# Covering a Helical Face on a Sel1 Repeat Protein

## The surface to be covered

The surface at issue is a helical face that mixes greasy patches with charged and polar side chains. It belongs to a Sel1 repeat-containing protein from Thiopseudomonas denitrificans, and the binder is a small helical protein of 64 residues. Everything below, structures and outcomes alike, is computed; nothing has been measured in an assay.

The target sequence, which may be one domain of the protein: MTQPAISLDSAVLLATVSRRTLWRRVQDGQIGRSGTDERGRALLALADLGPLLCIRLDDEGDASLLVEADRGSAVAQNELGILCLEQAQGPVALHWFKLAAEQGHSDAMHHLSRLYLHGIEHSGGGGCCGLAQDRSQAFLWLSKAAVHGHAIAREQLAVWTGD

The starting binder: MREILESVLDSDNPEEFKENAEEYFKDMQKELEAAETPEEREKAINAIKRSARRMLAVADRLFQ

Modelled complex:
Amino acid sequence: MTQPAISLDSAVLLATVSRRTLWRRVQDGQIGRSGTDERGRALLALADLGPLLCIRLDDEGDASLLVEADRGSAVAQNELGILCLEQAQGPVALHWFKLAAEQGHSDAMHHLSRLYLHGIEHSGGGGCCGLAQDRSQAFLWLSKAAVHGHAIAREQLAVWTGD
Amino acid sequence: MREILESVLDSDNPEEFKENAEEYFKDMQKELEAAETPEEREKAINAIKRSARRMLAVADRLFQ
């Protein structure tokens, strides 16, 4: 059975511990390395990362989604962004939506427009940075989604422009 | 750039339209990020709104 694994960069993004702590656990053998990907990135065993992630992976499908998103699948990146939103991880969701949108994924562009429109608050309102509301960025991303064929975005853009 | 917008508006299929539009949006993103005053930002937003109206008409034709 192939062991699911993701890059250190994705692991750091999703971890509830610092990069330093994460890397120390890799060096101490608490988190297994399962090789490198085609870009030379170290791959870390997902089974060892699971307890440290800011999101829950409820089944093998969620784990596969994370692996495919780490590998660059725009579809998986968009779906992972949705999973992150469902678990109140807006800043992490923003990251995954941006990656998918840069590959032309129109649903991700629409999600970005919604996030910029409302902003992202961290839980509790304390010292963690969210995303400030930015109506100009929201409009730009809505326009991009519409141009890429997103039907709901086209309807919303038409309302916004007064067409 | 005016040439870029004209290429978007003259696009014949969804793939061409998306590629041309992405180049145009890069320039608009740069203008929006470069705006230092509220007046500059509003000018950039209004330019985007005007081009978006025209591009929306093209998108409606191409994505039926």

On the target, Phe139, Leu140, Ala146, Val147 and Leu157 offer nonpolar surface. Around them sit Ser136, Gln137, Ser143 and His148, which are polar, along with Lys144 and Arg154, which are positively charged. Asp134 and Gly149 lie in loops at the edges. A binder therefore needs nonpolar side chains for the greasy patches and well-placed polar or charged ones for the rest.

The binder residues discussed here lie on its second and third helices. For the starting design, the model gives no placement on the target that can be trusted, so what its side chains touch is unknown. Each variant below is compared with the working design, meaning the best one so far.

## Where helix 2 begins and helix 3 ends

The first variant carries two mutations: histidine in place of Phe17, early in helix 2, and glutamate in place of Ala59, near the end of helix 3. The contacts of the old residues are unknown. Predicted binding is weaker, and the working design stays as it was. The new side chains have no reliable placement either. One likely factor is that both mutations add polarity, but the pair cannot be separated.

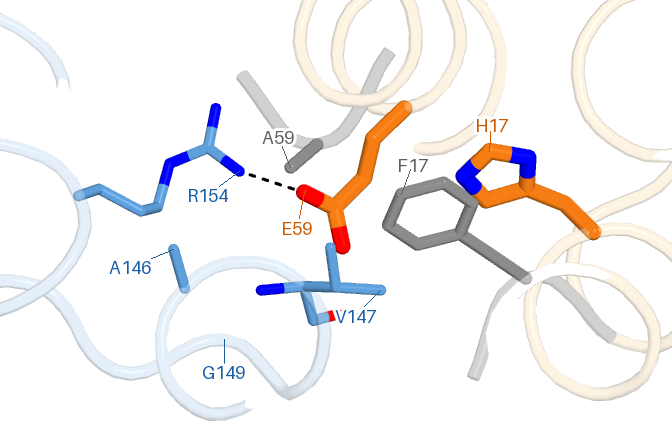
Histidine in place of Phe17 and glutamate in place of Ala59, with the target's Ala146, Val147, Gly149 and Arg154; old side chains are gray, new ones orange and target residues blue. Dashes in these pictures mark polar contacts in a single prediction; the discussion ignores those that don't recur across predictions.

The next variant puts phenylalanine in place of Lys18 and tyrosine in place of Met55, one on each helix. Again, nothing dependable is known about what the old residues touch. Predicted binding is weaker, and neither mutation is kept. With no trustworthy contacts before or after, the structures offer no explanation, and either mutation could be responsible.

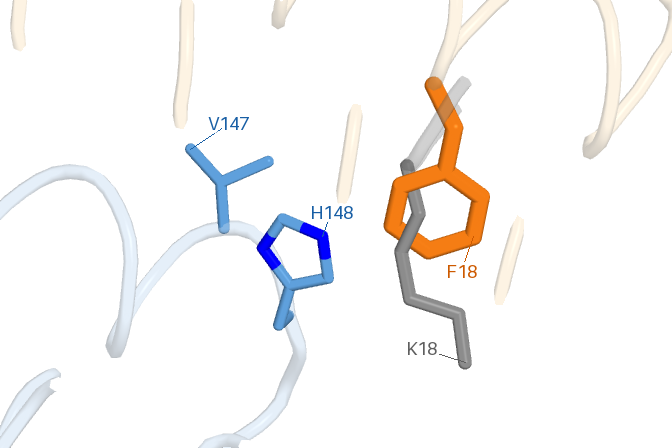
Phenylalanine in place of Lys18, with the target's Val147 and His148.

## The start of helix 3

Arg41 sits near the start of helix 3, and its contacts in the working design are unknown. This variant has glutamine in place of Arg41, which removes a positive charge but keeps a polar side chain. Predicted binding is about the same, so the arginine stays. The glutamine only grazes the target's Ser136, and so slight a contact fits so small an effect.

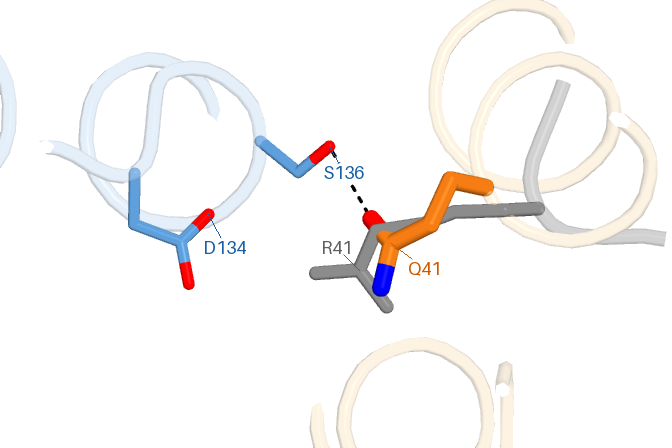
Glutamine in place of Arg41, with the target's Asp134 and Ser136.

A second variant at this position has lysine in place of Arg41, which keeps the positive charge. Here too, predicted binding is essentially unchanged, and the working design is not altered. Lysine also makes only marginal contact with Ser136. Since the charged and uncharged replacements fare alike, charge at this position seems to matter little in this background.

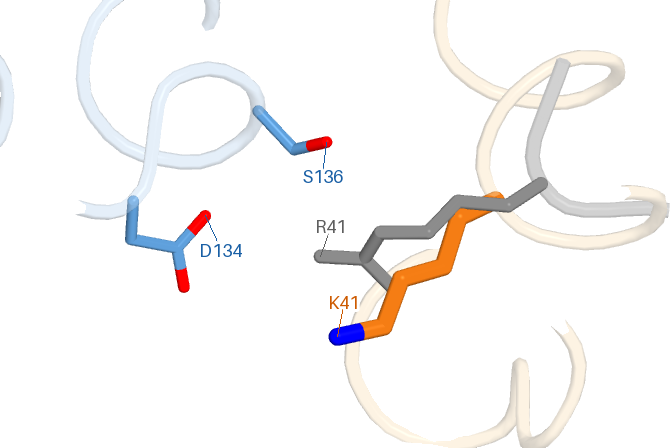
Lysine in place of Arg41, with the target's Asp134 and Ser136.

## The far end of helix 2

Leu32 lies toward the end of helix 2, and its contacts are still unknown. The mutation is tryptophan in place of Leu32, exchanging a mid-sized nonpolar side chain for a much bulkier aromatic one. Predicted binding is weaker, and Leu32 is retained. The tryptophan has no dependable placement, so the contacts do not explain the result, though its bulk may be a poor fit.

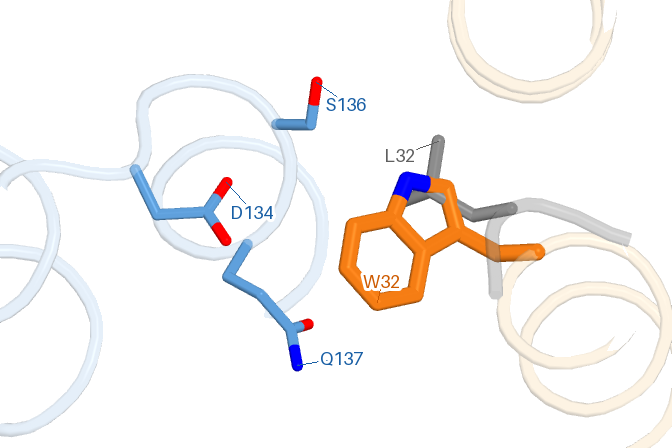
Tryptophan in place of Leu32, with the target's Asp134, Ser136 and Gln137.

## Around Val147 and His148

Position 18 returns with leucine in place of Lys18. The lysine's contacts are unknown; the mutation removes a positive charge and leaves a nonpolar side chain. Predicted binding is stronger, and Leu18 is carried forward. The model now places the binder with confidence, and Leu18 rests against the target's His148. A nonpolar side chain probably suits the face of that ring better than a charged one.

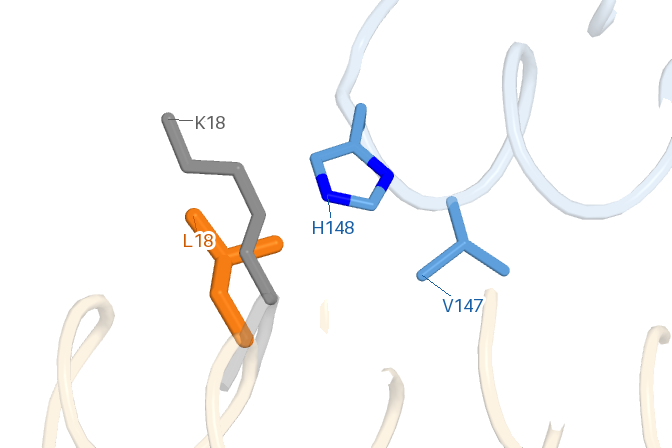
Leucine in place of Lys18, with the target's Val147 and His148.

With a placement to read, old contacts can now be described. The next variant combines tryptophan in place of Glu22 with glutamine in place of Leu56. In the working design, Glu22 forms a salt bridge with the target's Lys144, while Leu56 lies against Ala146, Val147 and Arg154. Predicted binding is weaker, and both original residues stay. The variant has no reliable placement, so its new contacts cannot be read. Losing a charge pair and a nonpolar contact together may explain the drop, but the share of each is unknown.

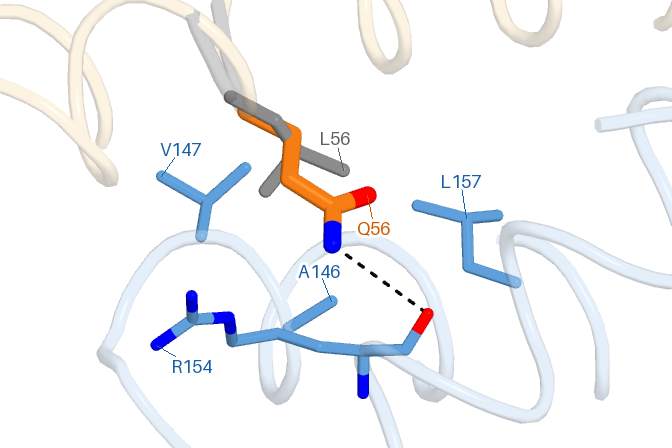
Glutamine in place of Leu56, with the target's Ala146, Val147, Arg154 and Leu157.

Phe17 nestles against the target's Val147. The mutation here is arginine in place of Phe17, a long charged side chain for an aromatic one. Predicted binding is much weaker, and Phe17 remains. The model no longer gives a confident placement. The likely reason is that a charged group is a poor partner for nonpolar Val147.

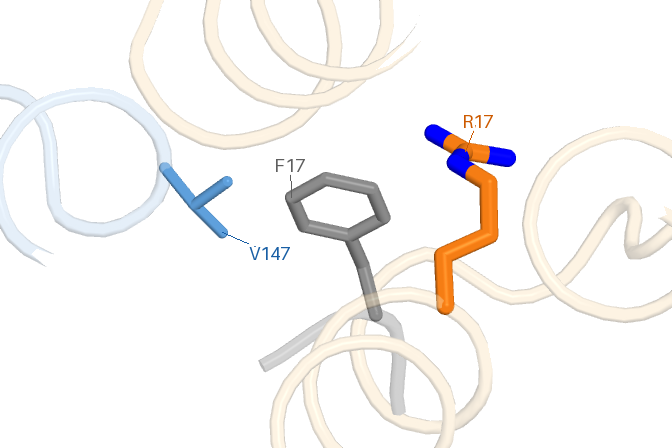
Arginine in place of Phe17, with the target's Val147.

## The middle of helix 2 and the end of helix 3

Two mutations come together next: glutamate in place of Gln29 and arginine in place of Ala59. Gln29 hydrogen-bonds to the target's Gln137 and touches Leu140, while Ala59 makes only slight contact with Arg154. Predicted binding is much stronger, and both mutations join the working design. Glu29 keeps its contact with Leu140 but not the hydrogen bond to Gln137. Arg59 gains a hydrogen bond to the backbone of Val147. Elsewhere, the Glu22 salt bridge with Lys144 and a contact between Lys49 and the target's Thr161 disappear. The new hydrogen bond is a plausible source of the gain, but this variant alone cannot divide the credit.

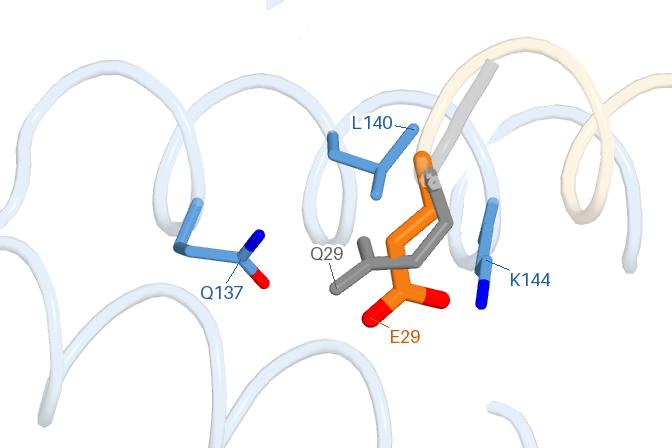
Glutamate in place of Gln29, with the target's Gln137, Leu140 and Lys144.

Position 59 is then changed by itself, with phenylalanine in place of Arg59, the residue that hydrogen-bonds to the backbone of Val147. Predicted binding is much weaker, and Arg59 stays. Phenylalanine does lie against Val147 and Gly149, yet it cannot form the side-chain hydrogen bond. That loss probably outweighs the added nonpolar contact.

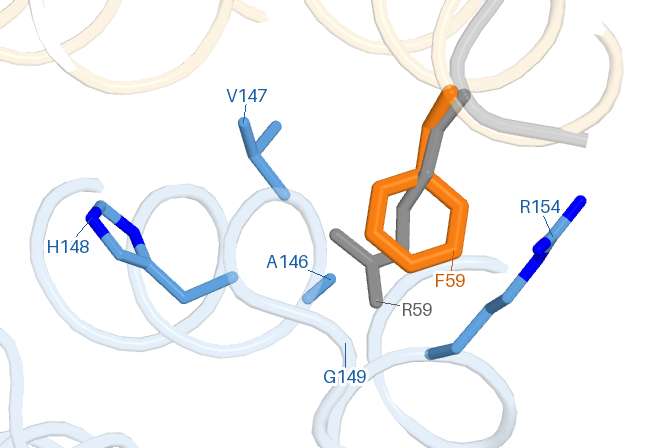
Phenylalanine in place of Arg59, with the target's Ala146, Val147, His148, Gly149 and Arg154.

## The central aromatic contact and its neighbors

Phe25, in the middle of helix 2, spans the target's Leu140, Ser143, Lys144 and Val147. The variant has methionine in place of Phe25, which is still nonpolar but no longer aromatic. Predicted binding is much weaker, and the phenylalanine is kept. Methionine reaches only Ser143 and Lys144. Glu29 gains a salt bridge with Lys144, while Met55 loses its contact with Val147. The smaller nonpolar contact is the likely cause, and the new salt bridge does not appear to make up for it.

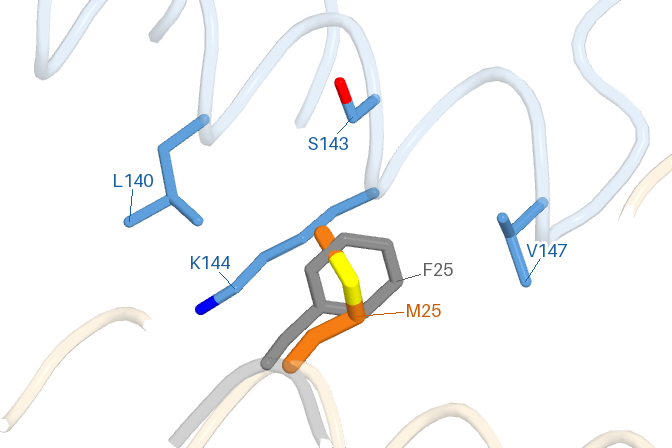
Methionine in place of Phe25, with the target's Leu140, Ser143, Lys144 and Val147.

Leu18 sits against His148, and the mutation is tryptophan in place of Leu18. Predicted binding is much weaker, so Leu18 remains. Tryptophan keeps the His148 contact and even adds one with Val147, so the contacts do not account for the result. Excess bulk is a possible reason.

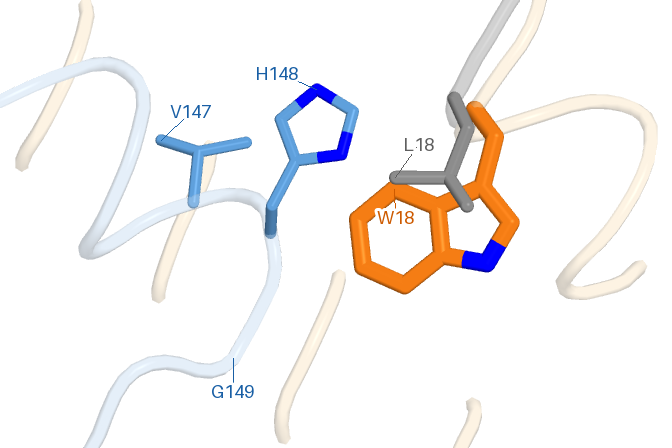
Tryptophan in place of Leu18, with the target's Val147, His148 and Gly149.

## The nonpolar side of helix 3

The next variant pairs methionine in place of Ile45 with alanine in place of Leu56. Ile45 touches the target's Ser136 and Phe139; Leu56 covers Ala146, Val147 and Arg154. Predicted binding is about the same, and neither mutation is adopted. Met45 keeps only Phe139, and Ala56 barely reaches its former partners. Other contacts shift both ways: Glu29 hydrogen-bonds to Gln137, Lys49 meets Leu157 and Arg59 meets His148, while Phe25 loses Leu140, Leu32 loses Ser136 and Arg59 loses its hydrogen bond. These gains and losses may offset one another.

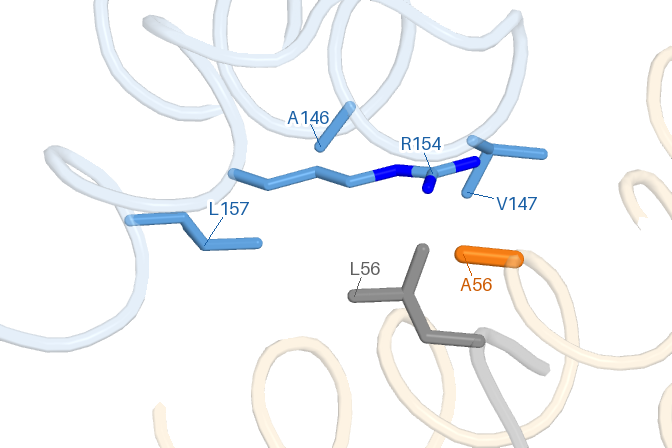
Alanine in place of Leu56, with the target's Ala146, Val147, Arg154 and Leu157.

Back on helix 2, a variant has tryptophan in place of Phe17, which still lies against Val147 in the working design. Predicted binding is much weaker, and Phe17 stays. Tryptophan keeps the Val147 contact, but Leu18 loses His148 and Leu56 loses Ala146. The larger ring system may be disturbing its neighbors.

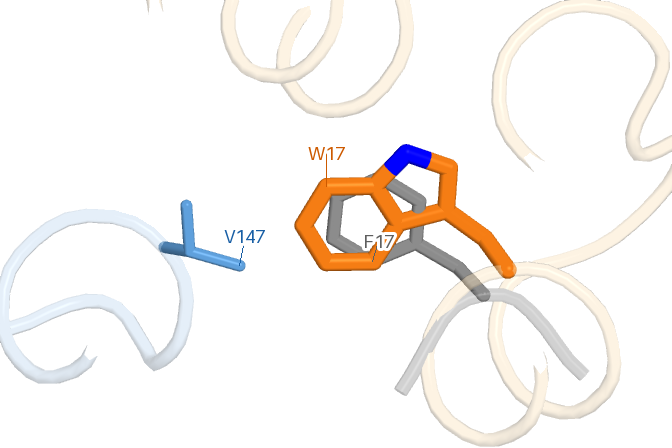
Tryptophan in place of Phe17, with the target's Val147.

Position 45 is now changed alone, with valine in place of Ile45, whose contacts are Ser136 and Phe139. Predicted binding is stronger, and Val45 enters the working design. Valine keeps both contacts. Around it, Glu22 regains its salt bridge with Lys144, Leu32 reaches Gln137 and Ile48 reaches Leu140. The slightly smaller side chain may let the surrounding residues settle better.

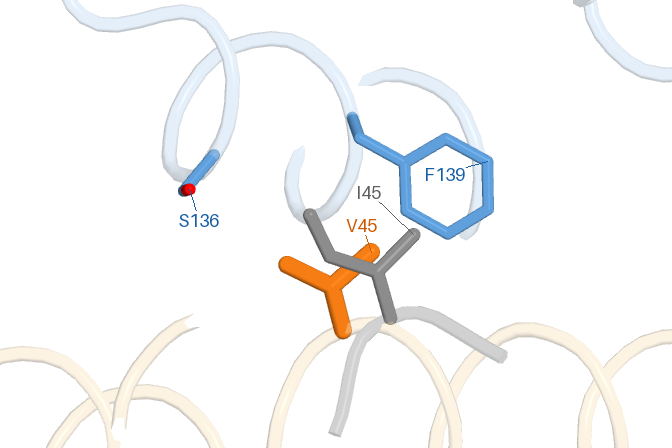
Valine in place of Ile45, with the target's Ser136 and Phe139.

## Two nonpolar anchors on helix 2

This variant has asparagine in place of Phe25 and tyrosine in place of Leu32. Phe25 touches Ser143, Lys144 and Val147, and Leu32 lies against Ser136, Gln137 and Leu140. Predicted binding is much weaker, and both original residues stay. The model loses its confident placement. Both mutations add polarity where nonpolar side chains had been, a likely reason, though their effects cannot be told apart.

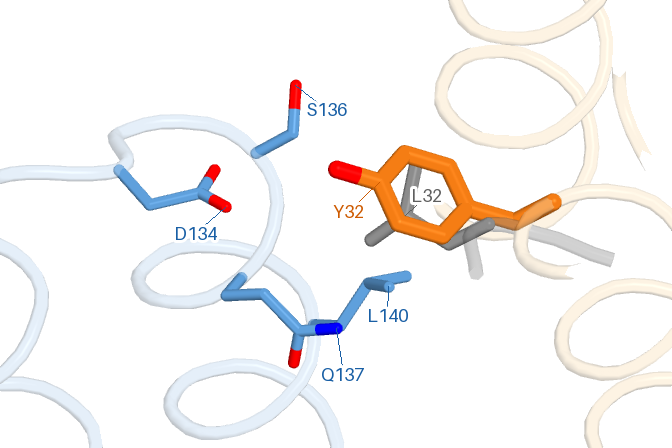
Tyrosine in place of Leu32, with the target's Asp134, Ser136, Gln137 and Leu140.

## The whole interface

The best design overall is the one with Leu18, Glu29, Val45 and Arg59. Its predicted binding is much stronger than that of the starting design, and its placement is modelled with confidence.

The final sequence: MREILESVLDSDNPEEFLENAEEYFKDMEKELEAAETPEEREKAVNAIKRSARRMLAVRDRLFQ

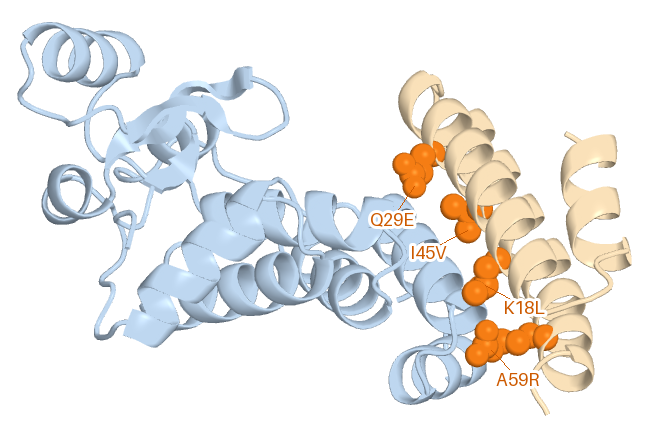
The whole final complex, with the target pale blue, the binder pale orange and the side chains that differ from the start shown as orange spheres.

## What this target wants from a binder

The predictions favor a nonpolar core with polar contacts around it. Phe17 and Phe25 carry much of that core, against Val147 and the Ser143 to Lys144 stretch. Position 17 tolerates neither arginine nor the bulkier tryptophan, and position 25 loses out even to methionine. Leucine suits position 18, beside His148, better than lysine or tryptophan. Leucine is also favored at position 32, where tryptophan does worse. At position 45, compact valine edges ahead of isoleucine.

Arginine is favored over phenylalanine at position 59, where its side chain bonds to the backbone of Val147. The value of Glu29 remains open, because it was never tested apart from Arg59. Leu56 makes broad contact, but its importance is uncertain, since it was changed only alongside other residues. Salt bridges from Glu22 to Lys144, Arg41 to Asp134 and Asp60 to Arg154 complete the modelled interface. The first is probably helpful rather than essential, as predicted binding once rose without it.

What to avoid, on these predictions, is charge against Val147, oversized aromatics at positions 17, 18 and 32, and the assumption that more contact always means stronger binding.